# A minibinder against a basic surface of Flavobacteriales dihydroorotase

An isoleucine on a short helix, surrounded by lysines and arginines, marked the site on the target, dihydroorotase from Flavobacteriales.

Target sequence: MKNIFYVLLLLGFSMTISAQDQPKVGDELVIEKTSAQRYTYIKFPKLNILSKRGKVANYKSVYKNSVVIDEIVTKENEPTYVILKKKDGTKFFGYLAKVKANYAEAIHAGELSKVQS

Starting binder sequence: LEELIAKIKQMKRYELLDVAEAIEDYLEENYGWGPPDPSEYKDLSDEELALLDKIADLGADLYKYVFNKEDDKKAQELAIQIVKTAVELENQ

Predicted structure:
Amino acid sequence: MKNIFYVLLLLGFSMTISAQDQPKVGDELVIEKTSAQRYTYIKFPKLNILSKRGKVANYKSVYKNSVVIDEIVTKENEPTYVILKKKDGTKFFGYLAKVKANYAEAIHAGELSKVQS
Amino acid sequence: LEELIAKIKQMKRYELLDVAEAIEDYLEENYGWGPPDPSEYKDLSDEELALLDKIADLGADLYKYVFNKEDDKKAQELAIQIVKTAVELENQ
């Protein structure tokens, strides 16, 4: 039966169906390399803003960084967003302690990935 | 303008970034704003370039006061200055 994988997937994720794409404070994520020139759903400041506080010409310093969810914000009729901090306690670009990201959208676009454990 | 300023004074924390994001998107679309080298913003006057540079500097502080210092009053002041500077730019 070619649908056996869907049954196994449903059983394996039944606890997460209502929480599918539901973040929790403390969840670990990885910032992925982007194929675009910038991130769309991780809301980093634009490069000209970043260059005001550091010698920043691109977003490469965040590639493959591990981050943790510090706060979750849900507003009525708006996508849920999260506030991320670096797992190692350092600042983004040597300057920002945290960043905002549209959680589900960033994962779907490949800008963030979940760390399984 | 005064209605927007009054609204900003009621905003807290990450709401103030929505103001900045809207202005950043507008300036990117209309002035090509965003690249770190302002020479890419061709055909702008020295005054327009100075105002765009001021907005970038204010934006850098706004992000710091929202995320690092968590100072809503200072962040509100910075958001208001960004809006006023953007209006001044549009009056050039």
């Amino acid at each position: 039966m070619k649908n056996i994988f869907y049954v196994l997937l449903l059983l394996g994720f039944s606890m997460t169906i209502s929480a599918q794409d539901q973040p929790k404070v403390g969840d670990e994520l990885v910032i992925e390399k982007t194929s675009a020139q910038r991130y769309t759903y991780i809301k980093f400041p634009k490069l000209n803003i970043l260059s005001k506080r550091g010698k920043v010409a691109n977003y490469k310093s965040v590639y493959k960084n591990s981050v943790v969810i510090d706060e979750i914000v849900t507003k009525e009729n708006e996508p849920t967003y999260v506030i991320l901090k670096k797992k190692d306690g350092t600042k983004f670009f040597g300057y920002l302690a945290k960043v905002k990201a549209n959680y589900a959208e960033a994962i779907h676009a490949g800008e963030l990935s979940k760390v399984q454990s | 303008l005064e209605e927007l300023i009054a609204k900003i004074k009621q905003m807290k924390r990450y709401e103030l970034l929505d103001v900045a994001e809207a202005i950043e998107d507008y300036l990117e679309e209309n002035y090509g704003w965003g690249p770190p080298d302002p020479s890419e913003y061709k055909d702008l006057s020295d005054e327009e370039l100075a105002l765009l540079d001021k907005i970038a500097d204010l934006g850098a502080d706004l992000y710091k006061y929202v995320f690092n210092k968590e100072d809503d009053k200072k962040a509100q002041e910075l958001a208001i200055q960004i809006v006023k500077t953007a209006v001044e730019l549009e009056n050039q």

All structures and outcomes were predicted rather than measured, and real binding may differ.

That isoleucine, target I49, met binder E24 (helix 2), W33 (the following loop) and Y63 (helix 3). Binder Y14 and F67 lay against the target's strands, while acidic binder residues paired with the surrounding positive charges. Each mutant was compared with the parent sequence, the best design at that point.

## Helix 3 and its neighbors

Y14K/G59P/D61T/Y63F ranked far worse than the parent sequence. Binder Y14 had rested on target E71, Y81 and I83, D61 had paired with target R53, and Y63 had covered target P45 and I49. The mutant could not be placed reliably. Proline may have disrupted helix 3, although no mutation was isolated.

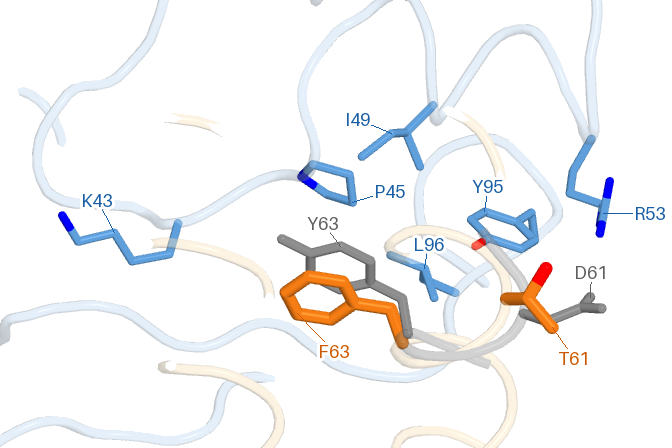
Y63F and D61T overlaid on the parent pose near target P45, I49 and R53, with old side chains gray, new ones orange and target residues blue. In every panel, a dashed line is a polar contact in that particular model; the text follows the consensus of the predictions, so the two can differ.

With A56L/D57P/Y63F, computed binding went down. Binder L56 met target N48 instead of K52, P57 lost the salt bridge to target R53, and F63 exchanged target I49 for L96. The backbone hydrogen bond between binder G34 and target N48 also disappeared. A helical proline was again a plausible cause.

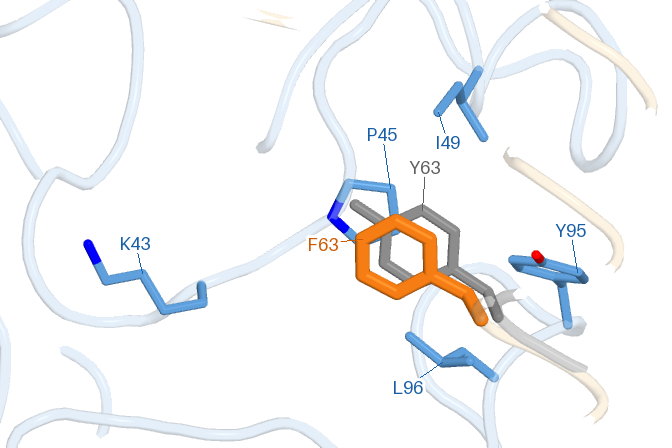
Y63F near target P45, I49 and L96, with the parent overlaid on the new pose.

E24D/E28Q/A60Y/D61Y left the ranking essentially unchanged and was not kept. Binder D24 retained target K46 but lost I49, while Y60 spread over target K52, R53 and Y95. Binder Q28 and Y61 hydrogen-bonded to target K46 and R53, respectively, suggesting that polar contacts combined with packing could replace salt bridges there.

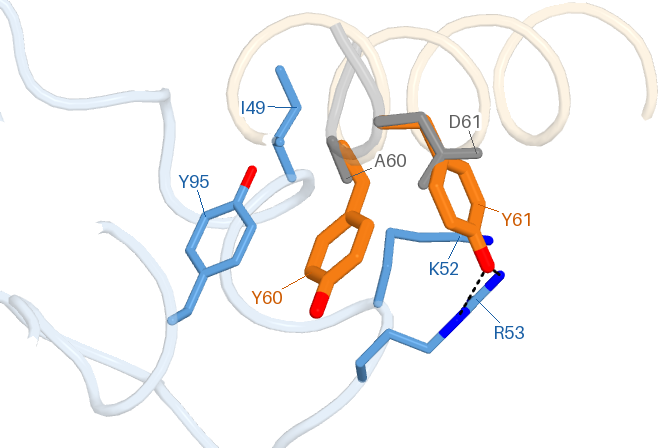
A60Y and D61Y beside target K52, R53 and Y95.

## The aromatic contacts and the binder loop

Y14T/G34S/A60V/F67H was predicted to destabilize the complex severely, and no reliable pose emerged. It replaced both rings facing the target's strands: binder Y14, and F67, which had covered target I83, L96, K98 and V99. Smaller or more polar side chains probably covered this surface poorly, though the mutations beside target N48 and R53 may have contributed.

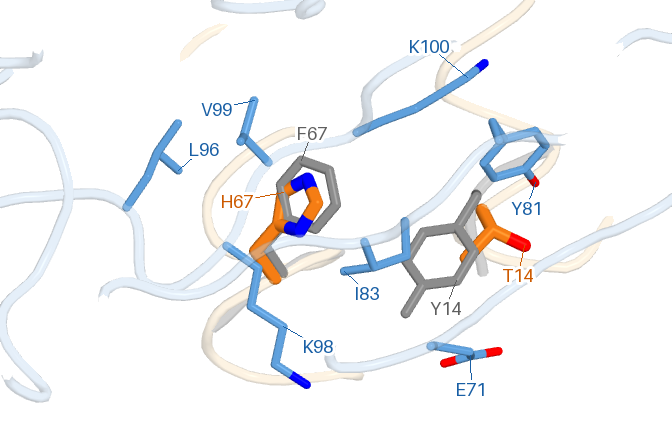
F67H and Y14T overlaid on the parent pose near target Y81, I83, L96 and V99.

Computed binding also fell sharply for R13H/W33Q/G34Y/Y63Q, which had no dependable placement. In the parent, binder R13 had paired with target E71, G34 had bonded to the target N48 backbone, and W33 and Y63 had flanked target I49. Glutamines may have shielded that isoleucine poorly, and replacing glycine may have strained the loop.

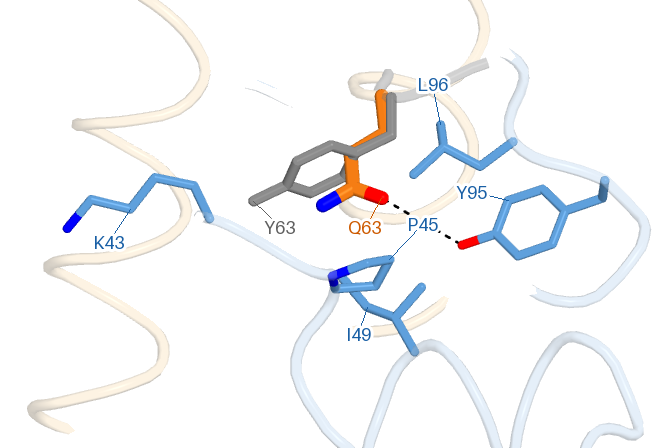
Y63Q near target P45, I49 and L96.

R13H/P35R/A56F ranked worse. Binder H13 lost the salt bridge to target E71, R35 only grazed target R38, and F56 lay against target N48 and I49 rather than K52. The binder shifted and lost its G34 backbone bond. As with A56L, added bulk at position 56 may have crowded the loop away from target N48.

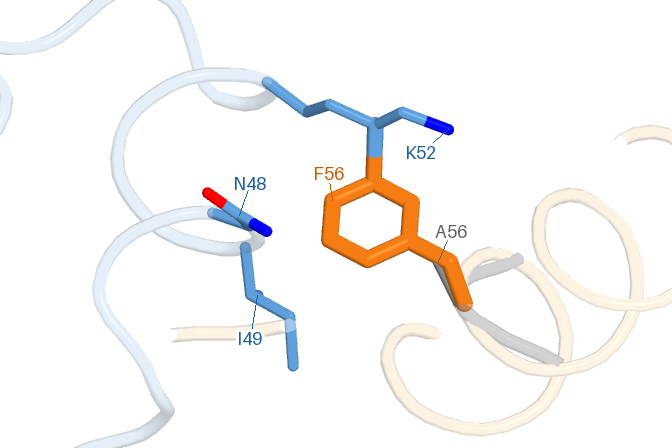
A56F near target N48, I49 and K52, with the parent overlaid on the new pose.

E21F/W33F/P35G/Y41E made little difference to computed binding, so the starting design remained the parent sequence. Binder F21 traded a salt bridge with target K100 for packing against K43, and F33 retained the tryptophan's contacts with target K46, N48 and I49. Binder positions 34 and 41 both lost hydrogen bonds to target N48, losses that were either tolerated or offset.

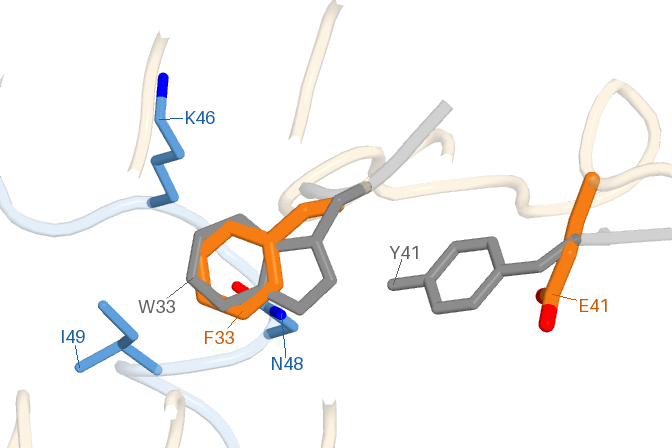
W33F and Y41E beside target K46, N48 and I49.

R13K/E21Y/W33F was predicted to stabilize the complex and became the parent sequence. Binder K13 scarcely reached target E71, Y21 lay along target K43 and K100, and F33 kept the tryptophan's partners. Aromatic rings can pack against the hydrocarbon stems of lysines. Unlike the preceding mutant, this one preserved the hydrogen bonds to target N48, which may explain their different outcomes.

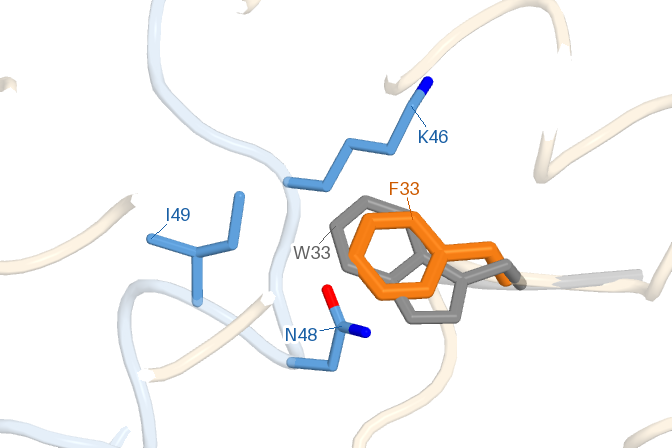
W33F near target K46, N48 and I49, with the parent overlaid on the new pose.

A22G/F33Y/V87A ranked level with the new parent and was not retained. Binder Y33 touched target K46 and N48 but no longer I49, and positions 22 and 87 made no lasting target contact. A new salt bridge between binder D57 and target K52 may have compensated.

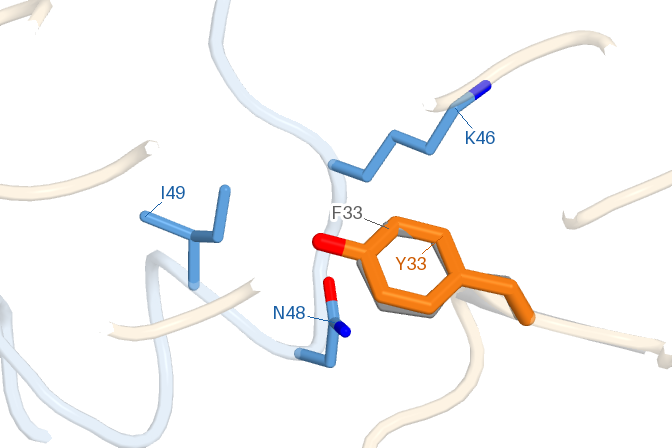
F33Y beside target K46, N48 and I49.

## The scaffold and the charged rim

K7R/V19P/E90D had no appreciable effect on computed binding, and the parent stayed. None of these binder positions held a steady target contact before or after. The contacts did not explain why helix 2 tolerated a proline.

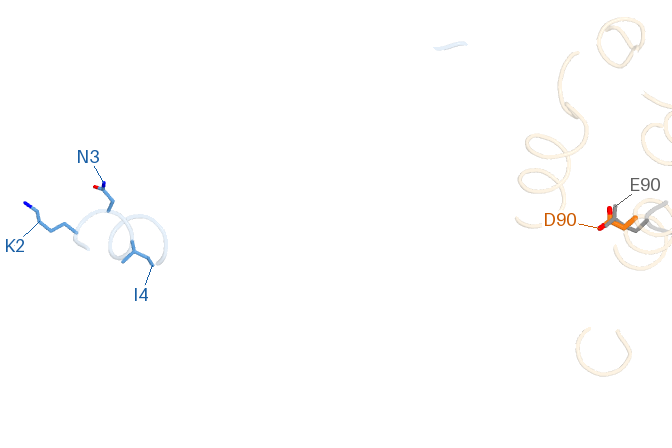
E90D with target K2, N3 and I4.

E15Q/I23Y/D57Q/A60W was predicted to destabilize the complex. Binder Q15 gave up the parent's salt bridge to target K75, and Q57 held target R53 by a hydrogen bond instead of a salt bridge. Binder Y23 stayed off the interface. Although binder W60 reached target I49, R53, G54 and Y95, the loop lost contacts with target L47 and N48, so the local gain may have cost more elsewhere.

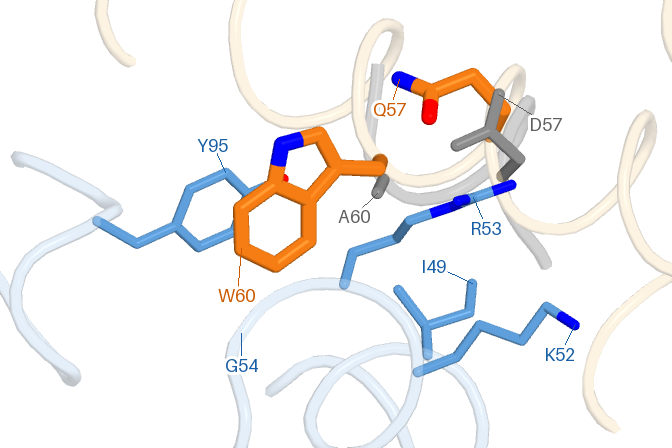
A60W and D57Q near target I49, K52, R53 and Y95.

For Y26L/E28M/D61S/A86F, computed binding dropped. Binder M28 lost the salt bridges to target R38 and K46, S61 kept only a hydrogen bond to target R53, and positions 26 and 86 made no steady contact. Binder D57 also lost its bridge to R53, and the loop's hydrogen bonds to target N48 broke. Unlike the earlier Q28 and Y61, these replacements seemed to offer little in return.

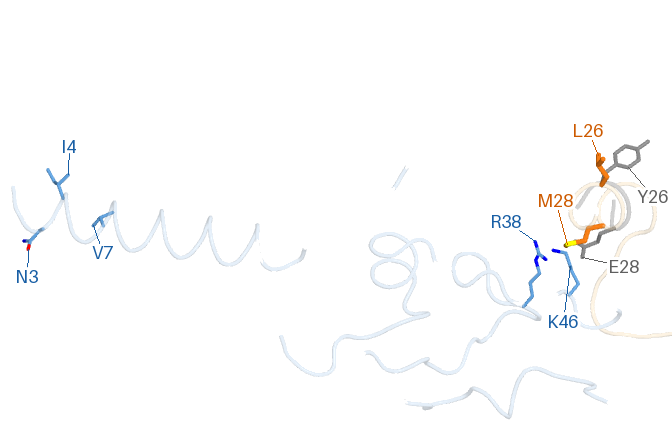
E28M and Y26L with target R38, K46 and the N-terminal residues N3, I4 and V7.

D25Q/P35T/P36L/F67M ranked about the same and was not carried forward. Binder Q25 lost its salt bridge to target K46, T35 still only brushed target N48, and L36 extended from target L47 to N48 and A57. Binder M67 covered target K98, V99 and K100, suggesting that a flexible hydrophobic chain could substitute for the ring.

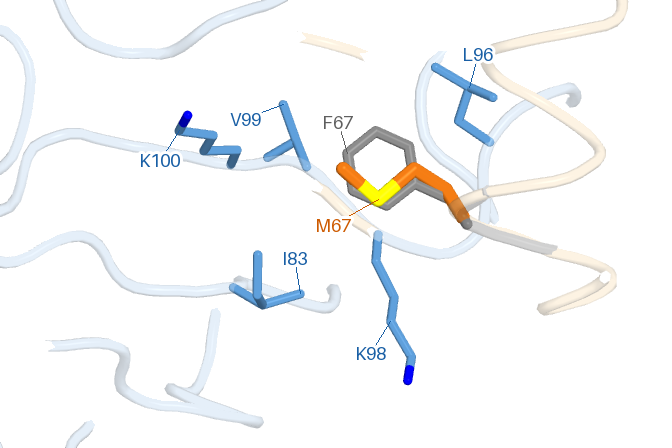
F67M beside target L96, K98, V99 and K100.

## Target I49 and the flanking lysines

With I5F/K13R/G59M/A86L, computed binding went up, and all four mutations entered the parent sequence. Binder G59 had hardly reached target I49, whereas M59 packed against it. Binder R13 remained marginal at target E71, and F5 and L86 had no steady target partner. Filling space beside the isoleucine was the simplest explanation, but effects within the binder's fold could not be excluded.

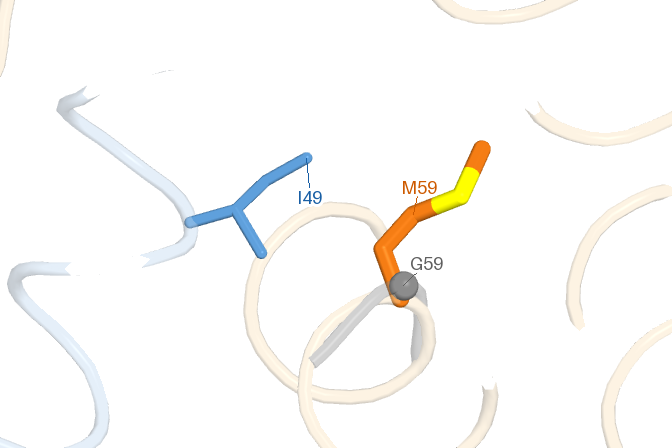
G59M beside target I49.

Y21E/K64H ranked better and became the parent in turn. Binder E21 kept the tyrosine's packing against target K43 and added a salt bridge to it, whereas the starting glutamate had paired with target K100. Binder H64 only skimmed target Y95 and L96, but neighboring Y63 gained contact with L96. Either mutation could have been responsible.

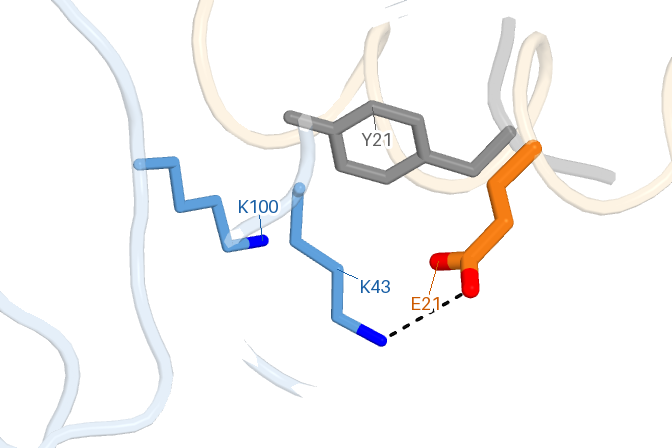
Y21E near target K43 and K100.

K42D/L49K/E70Q lowered computed binding. Binder positions 42 and 49 lay off the interface, while Q70 lost the salt bridge to target K98. Binder E21 also switched from target K43 to K100, and binder E15 released target K75. Weaker charge pairing probably contributed.

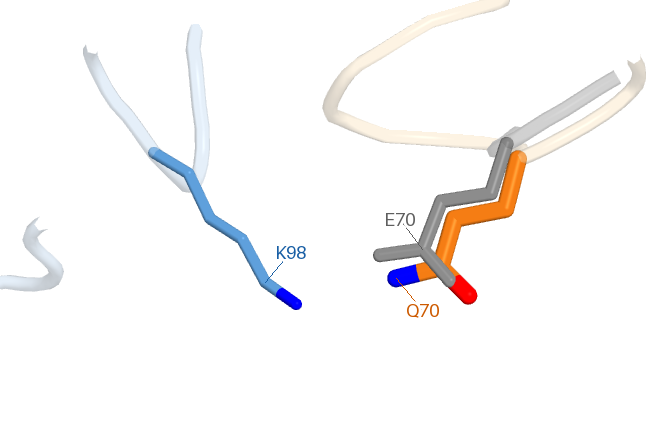
E70Q beside target K98.

E24R/D61A/E70D was predicted to destabilize the complex. Binder E24 had touched target I49 and hydrogen-bonded to the K46 backbone, but R24 lost both contacts and brought positive charge near target K43. Binder A61 could not pair with target R53, and the shorter D70 no longer reached target K98. All three mutations plausibly worsened the match to this basic surface.

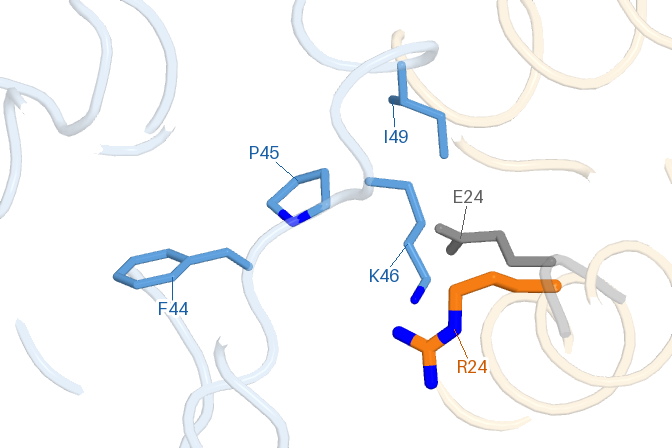
E24R near target P45, K46 and I49.

## The whole interface

The best design was the parent sequence established by Y21E/K64H, which ranked far better than the start. Because positions 13 and 21 had reverted, its net mutations were I5F/W33F/G59M/K64H/A86L.

Final binder sequence: LEELFAKIKQMKRYELLDVAEAIEDYLEENYGFGPPDPSEYKDLSDEELALLDKIADLMADLYHYVFNKEDDKKAQELAIQIVKTLVELENQ

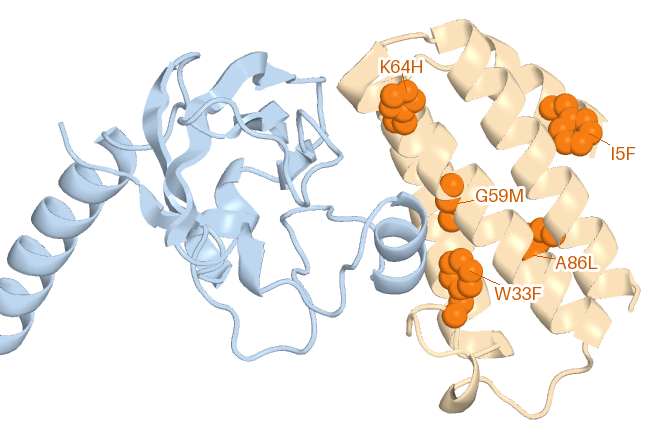
The final complex, with the target pale blue, the binder pale orange and side chains that differ from the start as orange spheres.

The predictions favored hydrophobic enclosure of target I49 by binder F33, M59 and Y63, with Y14 and a large nonpolar residue at position 67 covering the target's strands. Around these, they favored acidic binder residues facing basic target residues: E15 with K75, D18 with K100, E21 with K43, E24 with K46, E28 with R38 and K46, D53 with K52, D57 and D61 with R53, and E70 with K98. Neutral residues that both packed and hydrogen-bonded were tolerated at binder positions 28 and 61. The small binder residues G34 and A56 suited the space beside target N48.

Although mutations were only tested in groups, the predictions disfavored binders with proline in helix 3, bulk at position 56, polar replacements for the interface aromatics, positive charge at position 24, or a shortened or neutralized E70.